The starting design is a 72-residue minibinder directed at the beta subunit of toluate 1,2-dioxygenase from Pseudomonas putida. All structures and effects on binding described here are computed, reflecting a prediction of the interface rather than a measurement.

Target sequence: MTISYEAVRDFLYREARYLDDKQWESWLEMYAPDATFWMPAWDDRDQLTEDPQSQISLIWYGNRSGLEDRVFRIKTERSSATIPDTRTSHNISNLELLEQSDGVCKLRYNWHTMNYRYKTVDHFFGTNFCTLDTCGETPLITAKKVVLKNDYIRQVIDVYHV

Starting binder: EELPFAIRLRGDRFRVRANFDDDNDRQTVRVEGERGRLATFVIHRHDDHYTVFIYDADTGDLIQEAVRPRPR

Modelled complex:
Amino acid sequence: MTISYEAVRDFLYREARYLDDKQWESWLEMYAPDATFWMPAWDDRDQLTEDPQSQISLIWYGNRSGLEDRVFRIKTERSSATIPDTRTSHNISNLELLEQSDGVCKLRYNWHTMNYRYKTVDHFFGTNFCTLDTCGETPLITAKKVVLKNDYIRQVIDVYHV
Amino acid sequence: EELPFAIRLRGDRFRVRANFDDDNDRQTVRVEGERGRLATFVIHRHDDHYTVFIYDADTGDLIQEAVRPRPR
């Protein structure tokens, strides 16, 4: 089973839209229950950490429950009068399908997210590596590695910035 | 129990060592980076991981969160 480049692109555009439009439940449904979500850190030798089981990460979730917890926190903070909402624009480019085997697609793409809060635009950018299960009627993300390339950021980075 | 790690943050490089005893699951470590930036690392020890909160030492602002697995 193979998935077209266009179908993968449309899937990724839909994920970006769900994040920008704060459609959190729809966004979570794009992930398999056992999906991993990993944002490695850069170390003191300017190397990206390679093993989330032994090295520090900015974010590491071994299954979807971590993303669900983040969504719960976002909704709780959004209901607070003391924390203004942020506005985001997720932009993706340079999609490459790296490998396809029966029911599995591995891919990479560049990303840039603009985040507006407190009269300021912050930029987050990098490269993502995703694995999709393509066996079903719609794809599911089974792994996402988020490589963040800027390490001078004015605010704490969260799942909706990437 | 000793927790070493290194991380790039805010244009600087930090090498951190936190030490936990049997009675304390929270450590606060003030660290000077290679370029002189001061950061405070607040580290919570859990059964299977550590959560790390990193603050700018001058402003007190939270600037980064991180996580590290804990060996059994």

The binder sits mainly against target loops and a short strand. Arg8, in its first strand, and Arg10, in the following loop, form backbone hydrogen bonds with target Trp42 and Asp151, respectively. Binder Arg8, Arg13 and Arg15 make salt bridges to an acidic patch comprising target Asp44, Asp46 and Asp151. In the binder's sixth strand, Val67 pairs with the backbone of target Ser57 and rests against target Ile59 and Trp60.

Each mutant is made from, and compared with, the parent sequence, meaning the best design up to that point. Edits always refer to binder positions.

## Mutant 1: Positions 62, 64 and 65

L62F changes a loop leucine lying against target Val156. In the sixth strand, Q64E alters a contact with target Leu58, and E65H replaces a glutamate bridging to target Arg70 and Arg73. Following these edits, predicted binding is greatly reduced. The mutant cannot be placed reliably on the target, so contacts offer no explanation.

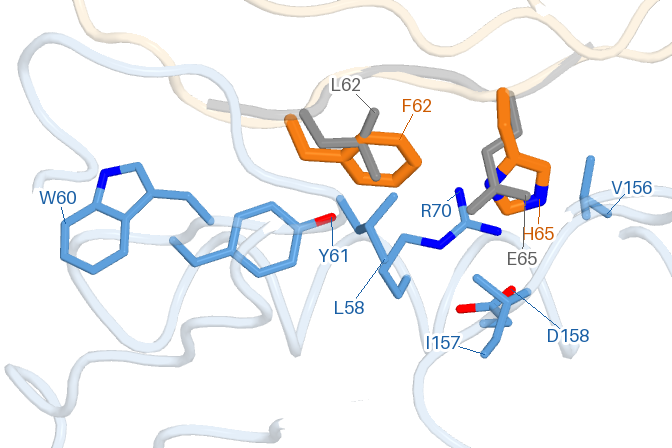
E65H and L62F near target Arg70 and Val156, with the old binder overlaid on the new pose, old side chains gray, new ones orange and target residues blue. Each close-up shows one of several predicted models, with close polar atoms joined by dashes; a bond that most other predictions lack is treated as absent in the text.

## Mutant 2: Positions 61 and 68

D61E lengthens a loop residue with no regular partner, and R68Q replaces a sixth-strand arginine resting on target Ile56. The pair is expected to strengthen binding, and both edits enter the parent sequence. Binder Gln68 keeps that contact and adds hydrogen bonds to the backbone of target Ser54 and Ile56, while binder Glu61 only grazes target Arg154. An amide suits exposed backbone groups, making glutamine the likelier contributor, although neither edit is tested alone.

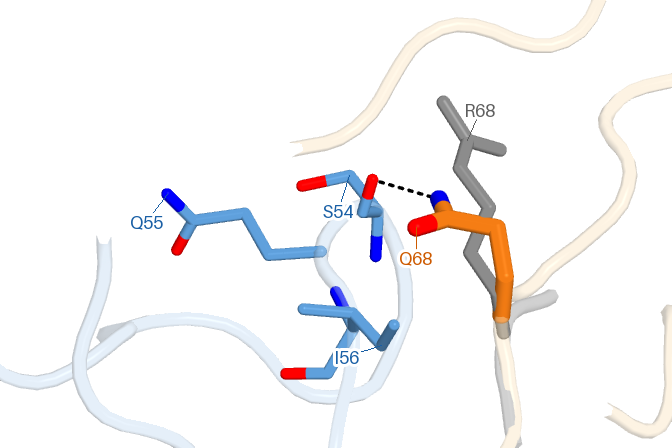
R68Q beside target Ser54, Gln55 and Ile56.

## Mutant 3: Positions 9 and 15

L9R replaces a first-strand leucine that brushes target Asp151, and R15H replaces the second-strand arginine paired with target Asp44. In silico, affinity declines steeply. Binder Arg9 reaches target Ile153 and the backbone of Asn150, while binder His15 touches Asp44 without a salt bridge. Histidine is shorter and mostly uncharged, so the lost ion pair may outweigh the new contacts.

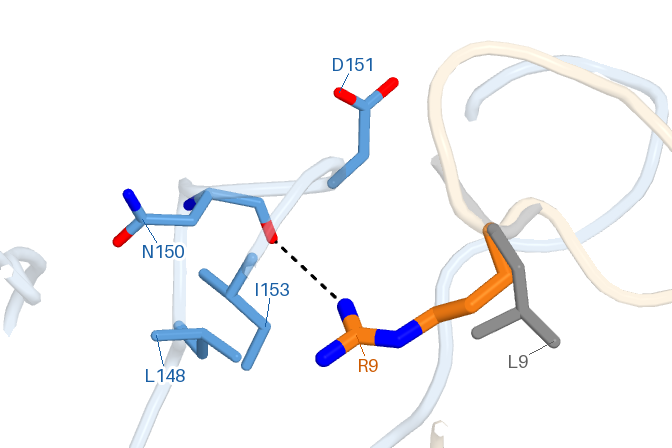
L9R among target Asn150, Asp151 and Ile153.

## Mutant 4: Positions 6, 63 and 69

A6P changes a first-strand alanine touching target Asp44. In the sixth strand, I63L alters a marginal contact with target Gln155 and Val156, and P69A removes a ring lying along target Gln53 to Gln55. The predicted outcome for target engagement is a large loss. No dependable pose emerges. Proline lacks a backbone NH and might distort the first strand, but the cause is unresolved.

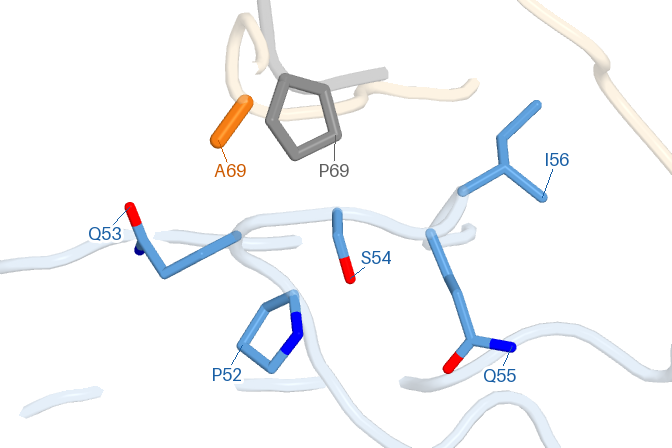
P69A with the target loop from Pro52 to Ile56.

## Mutant 5: Positions 32, 42 and 65

E32R and V42T affect noncontacting positions in the third and fourth strands, while E65K reverses the charge paired with target Arg70. Placed in the parent sequence, they leave modelled binding about where it was and are not retained. Binder Lys65 loses the salt bridge but still meets target Val156, suggesting that this ion pair is dispensable.

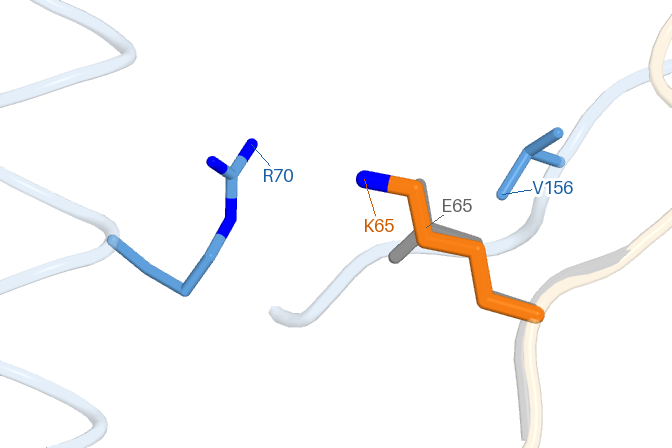
E65K with target Arg70 and Val156.

## Mutant 6: Positions 10 and 13

R10E replaces the loop arginine that hydrogen-bonds to the backbone of target Ile153 and Arg154. R13K changes a second-strand partner of target Asp46. Following these edits, computed binding is sharply reduced. Binder Lys13 preserves its salt bridge, whereas binder Glu10 keeps its backbone pairing but loses the bonds to Ile153 and Arg154. Glutamate is the likelier culprit, since it cannot donate to backbone carbonyls and brings negative charge near target Asp151.

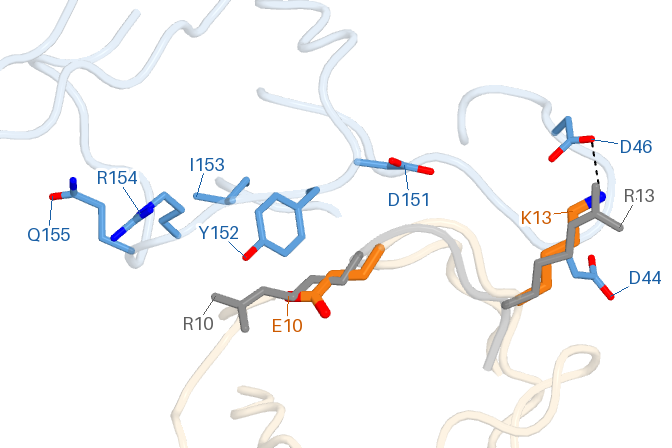
R10E and R13K with target Asp44, Asp46 and Asp151 to Gln155.

## Mutant 7: Positions 4, 19, 32 and 63

P4V, N19R and E32R change strand residues without lasting target contacts, and I63L changes one that skims target Gln155 and Val156. The expectation is that they weaken binding. Binder Leu63 makes the same light contacts, while binder Glu65 parts from target Arg70 and binder Pro69 from target Gln155. These indirect changes do not clearly explain the decline.

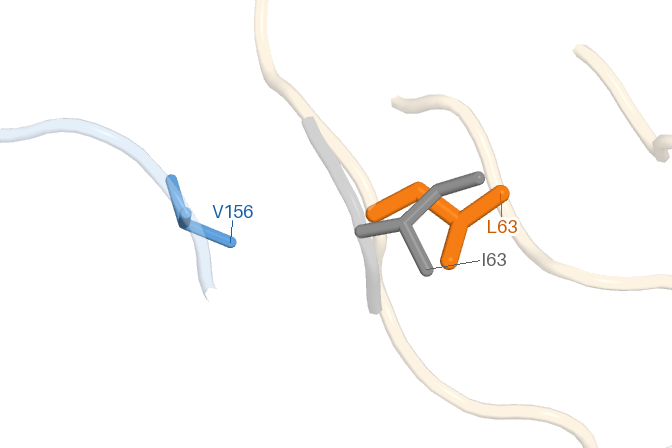
I63L beside target Val156.

## Mutant 8: Positions 4, 5, 26 and 37

F5L replaces a first-strand ring against target Ile56, and R37N shortens a fourth-strand residue grazing target Tyr152. P4V and R26E lie outside the interface. In silico, affinity is on par with the parent sequence, which stands. Binder Leu5 still covers Ile56, so an aliphatic side chain appears sufficient there. Binder Asn37 has no partner.

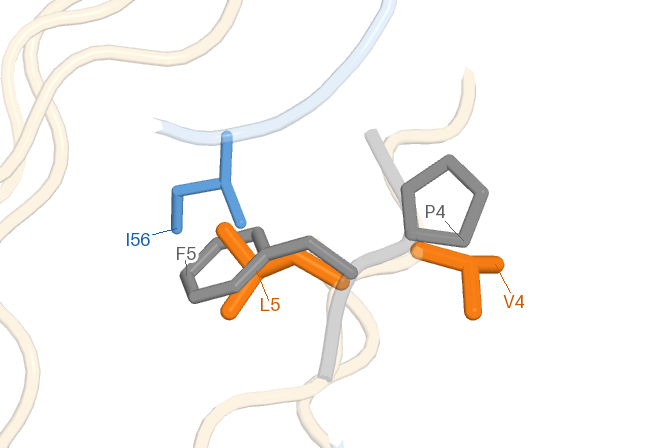
F5L and P4V with target Ile56.

## Mutant 9: Positions 9, 38 and 65

L9V trims the leucine near target Asp151, L38R changes a noncontacting fourth-strand residue, and E65I removes the carboxylate facing target Arg70. The computed outcome is essentially no change in engagement, and none is kept. Binder Val9 still brushes Asp151, and binder Ile65 lies against target Val156. Again, the Arg70 salt bridge seems to contribute little.

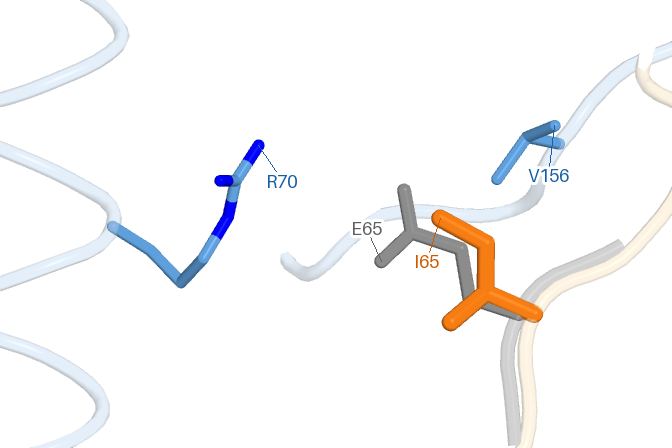
E65I with target Arg70 and Val156.

## Mutant 10: Positions 10, 15, 62 and 69

R10F and R15W replace the arginines that engage the target's Ile153 and Arg154 backbone and its Asp44 side chain. L62V shortens the contact with target Val156, and P69W enlarges the residue along target Gln53 to Gln55. Together they shift predicted binding very unfavorably. Binder Phe10 and Trp15 lose those polar interactions, and binder Trp69 holds only Gln53, although the Val156 contact survives. Aromatic bulk probably cannot replace arginine's charge and hydrogen bonding here.

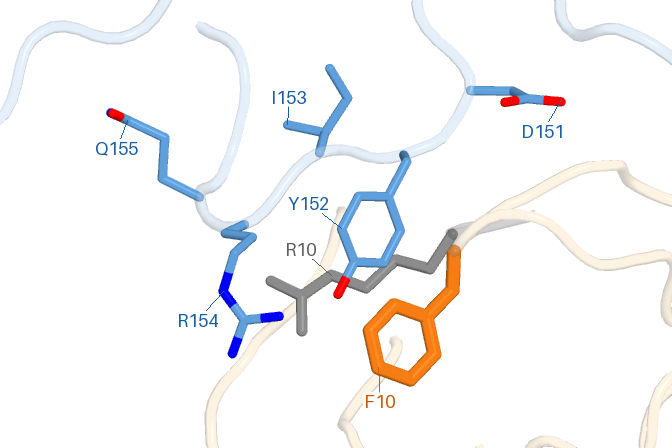
R10F with target Asp151, Tyr152, Ile153 and Arg154.

## Mutant 11: Positions 29, 69 and 71

P69L replaces the proline along target Gln53 to Gln55. V29L, in the third strand, and P71R, in the tail, change residues without regular partners. Following these edits, predicted binding is enhanced, and all three are carried forward. Binder Leu69 forms a backbone hydrogen bond with target Pro52 and nestles against Pro52, Gln53 and Trp60, while binder Arg71 just reaches Gln53. Leucine supplies the NH that proline lacks and a longer nonpolar reach, a plausible source of the gain, though its share is not isolated.

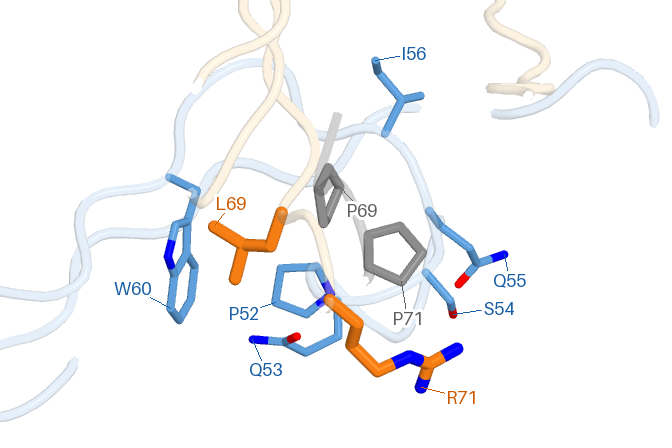
P69L and P71R with target Pro52, Gln53 and Trp60.

## Mutant 12: Positions 13 and 68

R13E reverses the charge paired with target Asp46, and Q68L removes the amide bonded to the backbone of target Ser54 and Ile56. These edits are expected to weaken binding. Binder Glu13 and Leu68 still touch the target, but both polar interactions vanish. Either loss could matter, and a new salt bridge from binder Arg71 to target Asp51 apparently fails to compensate.

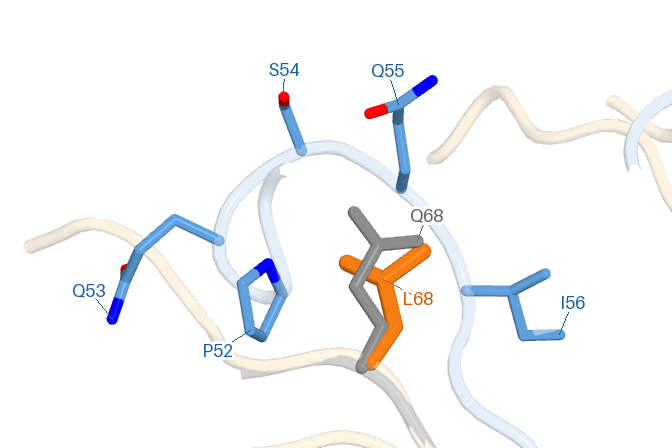
Q68L beside target Ser54, Gln55 and Ile56.

## Mutant 13: Positions 37 and 51

R37N removes the glancing contact with target Tyr152, and T51D adds charge at a noncontacting fifth-strand position. In silico, affinity declines relative to the parent sequence. Neither new residue engages the target. Binder Phe5 gives up target Ile56 to binder Ile7 and Val52, but the contacts reveal no clear cause.

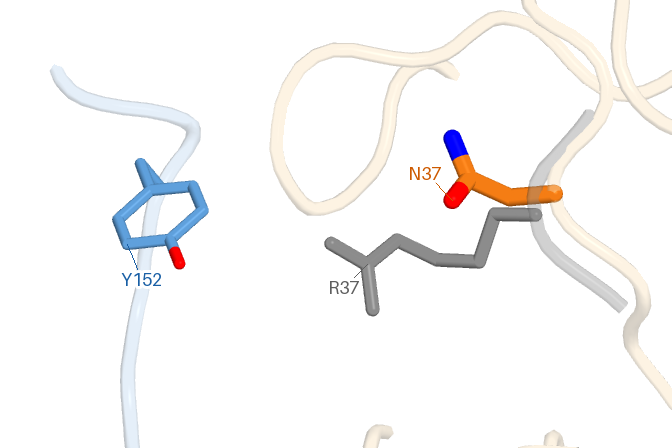
R37N with target Tyr152.

## Mutant 14: Positions 14, 34 and 46

E34R replaces a loop glutamate close to the similarly charged target Asp44. F14Y, in the second strand, and H46D, in a loop, alter residues with no lasting contact. The predicted outcome is no appreciable change in engagement, and the parent sequence stands. Binder Arg34 and Tyr14 only brush Asp44, suggesting little benefit from relieving this peripheral repulsion.

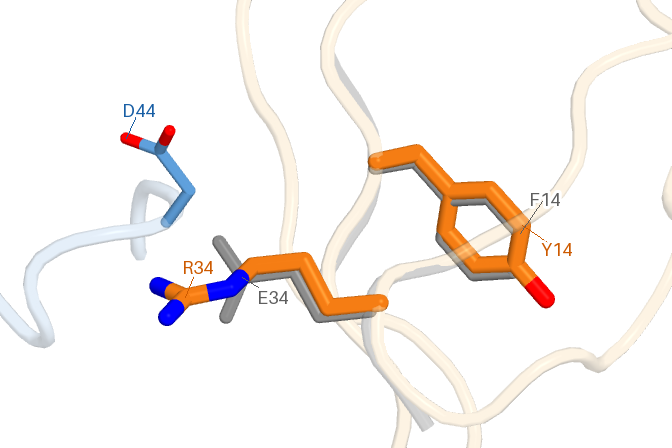
E34R and F14Y near target Asp44.

## Mutant 15: Positions 4 and 37

P4E changes a noncontacting first-strand proline, and R37N again shortens the arginine near target Tyr152. Placed in the parent sequence, they leave modelled binding roughly unchanged and are set aside. Neither new side chain holds the target, consistent with both positions being peripheral.

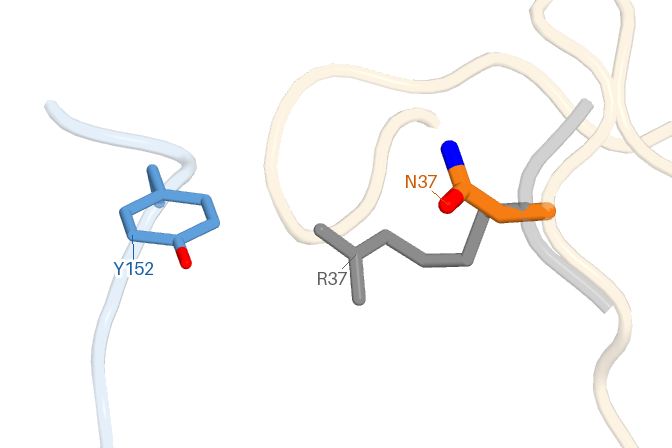
R37N shown relative to target Tyr152.

## Mutant 16: Positions 6, 7, 62 and 69

A6Y and I7S change first-strand residues touching target Asp44 and Ala41. L62I alters the contact with target Val156, and L69Q replaces the leucine against target Pro52, Gln53 and Trp60. Following these edits, predicted binding is severely reduced. The binder adopts a different pose in which none of the edited residues keeps a partner. Losing nonpolar side chains from both contacting strands may be responsible, as may added bulk at binder position 6.

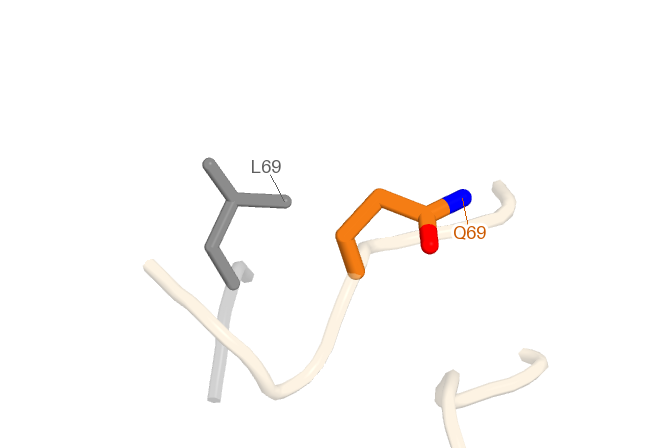
L69Q with the old binder overlaid on the new pose and no target residue near enough to draw.

## Mutant 17: Positions 14, 42 and 51

F14Y, V42T and T51D increase polarity at strand positions without regular target contacts. They are expected to leave binding about the same and are not adopted here. The new residues also stay clear of the target. Binder Glu65 loses its bridge to target Arg70, once more without evident cost.

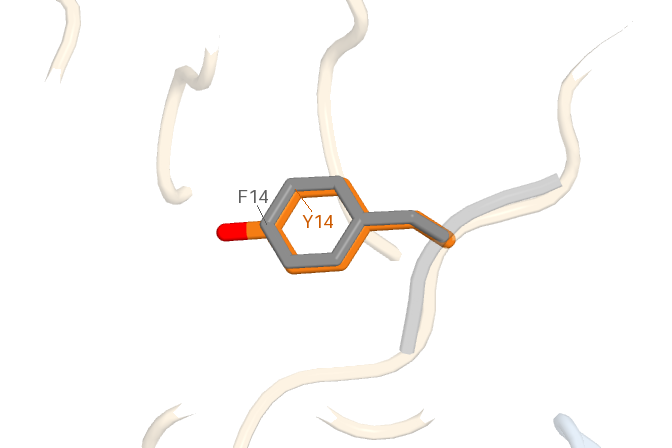
F14Y, with no target residue near enough to draw.

## Mutant 18: Positions 7, 15, 64 and 67

I7F enlarges the residue on target Ala41, and R15N removes the charge facing target Asp44. Q64V changes the contact with target Leu58, and V67M that with target Ser57, Ile59 and Trp60. In silico, affinity falls far below that of the parent sequence. Binder Phe7 gains target Ile56 and Leu58, and binder Met67 keeps its backbone pairing, but binder Asn15 and Val64 make only faint contacts. As in mutants 3 and 10, the lost Asp44 salt bridge is a likely contributor.

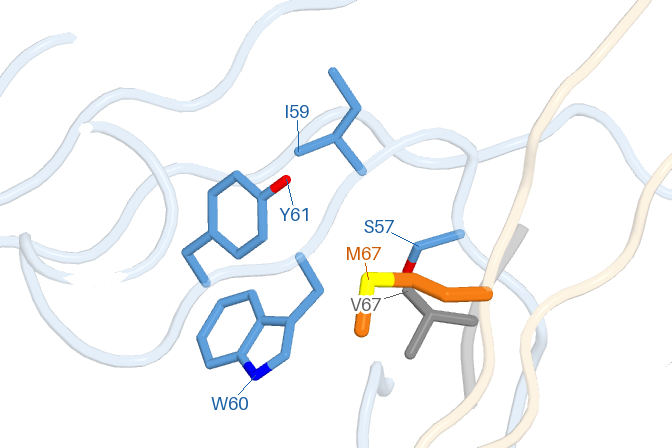
V67M with target Ser57, Ile59 and Trp60.

## Mutant 19: Positions 14, 37, 42 and 51

F14Y, V42T and T51D return at their noncontacting positions, joined by R37N near target Tyr152. Placed in the parent sequence, they shift predicted binding slightly for the better, and all four are kept. None of the new residues engages the target, so contacts do not explain this small gain, which the subsets in mutants 13 and 17 did not show.

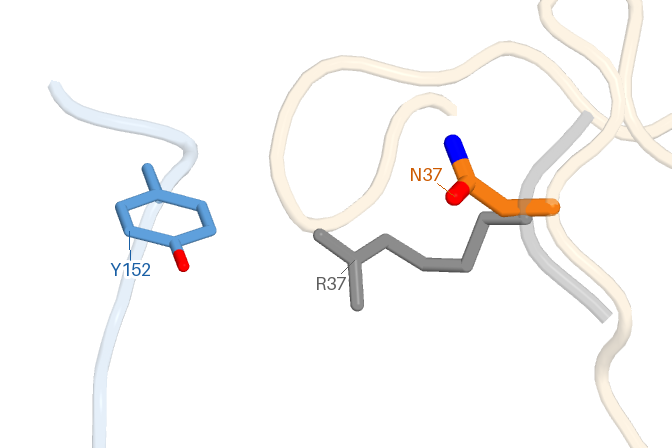
R37N and target Tyr152.

## What the target wants

Mutant 19 is the best design overall, with a confidently modelled interface and predicted binding far better than at the start. It combines D61E and R68Q, then V29L, P69L and P71R, and finally F14Y, R37N, V42T and T51D.

Final binder: EELPFAIRLRGDRYRVRANFDDDNDRQTLRVEGERGNLATFTIHRHDDHYDVFIYDADTGELIQEAVQLRRR

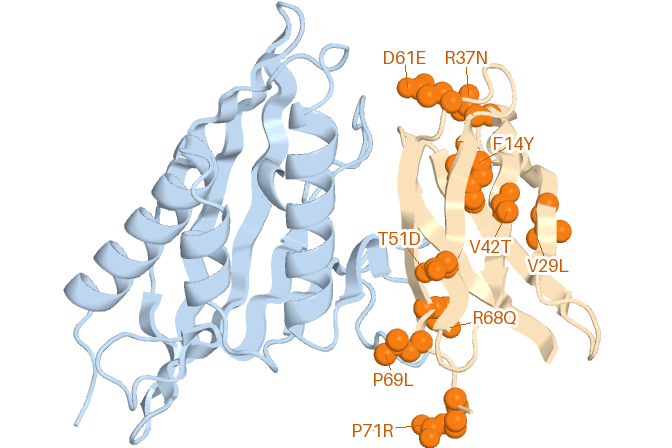
The final complex, with the target pale blue, the binder pale orange and side chains that differ from the start as orange spheres.

The predictions favor positive side chains at binder positions 8, 13 and 15, facing target Asp44, Asp46 and Asp151, and an arginine at position 10 to donate to the backbone of target Ile153. Every mutant replacing binder Arg10 or Arg15 fares far worse, although each carries other edits. The case for binder Arg8 rests on its contacts alone.

Along the binder's sixth strand, they favor backbone pairing supported by nonpolar contact: Val67 against target Ser57, Ile59 and Trp60, the Gln68 amide on the backbone of target Ser54 and Ile56, and Leu69 against target Pro52 and Trp60. Nonpolar residues at binder positions 5, 7, 62 and 66 cover target Ile56, Ala41 and Val156, while position 65 tolerates lysine or isoleucine.

The predictions argue against acidic or aromatic replacements for the interface arginines, and against trading their polar bonds for extra packing. Proline or tyrosine at binder position 6, serine at 7, leucine at 68, and alanine, tryptophan or glutamine at 69 also warrant caution, though each appears only within an unfavorable group of edits.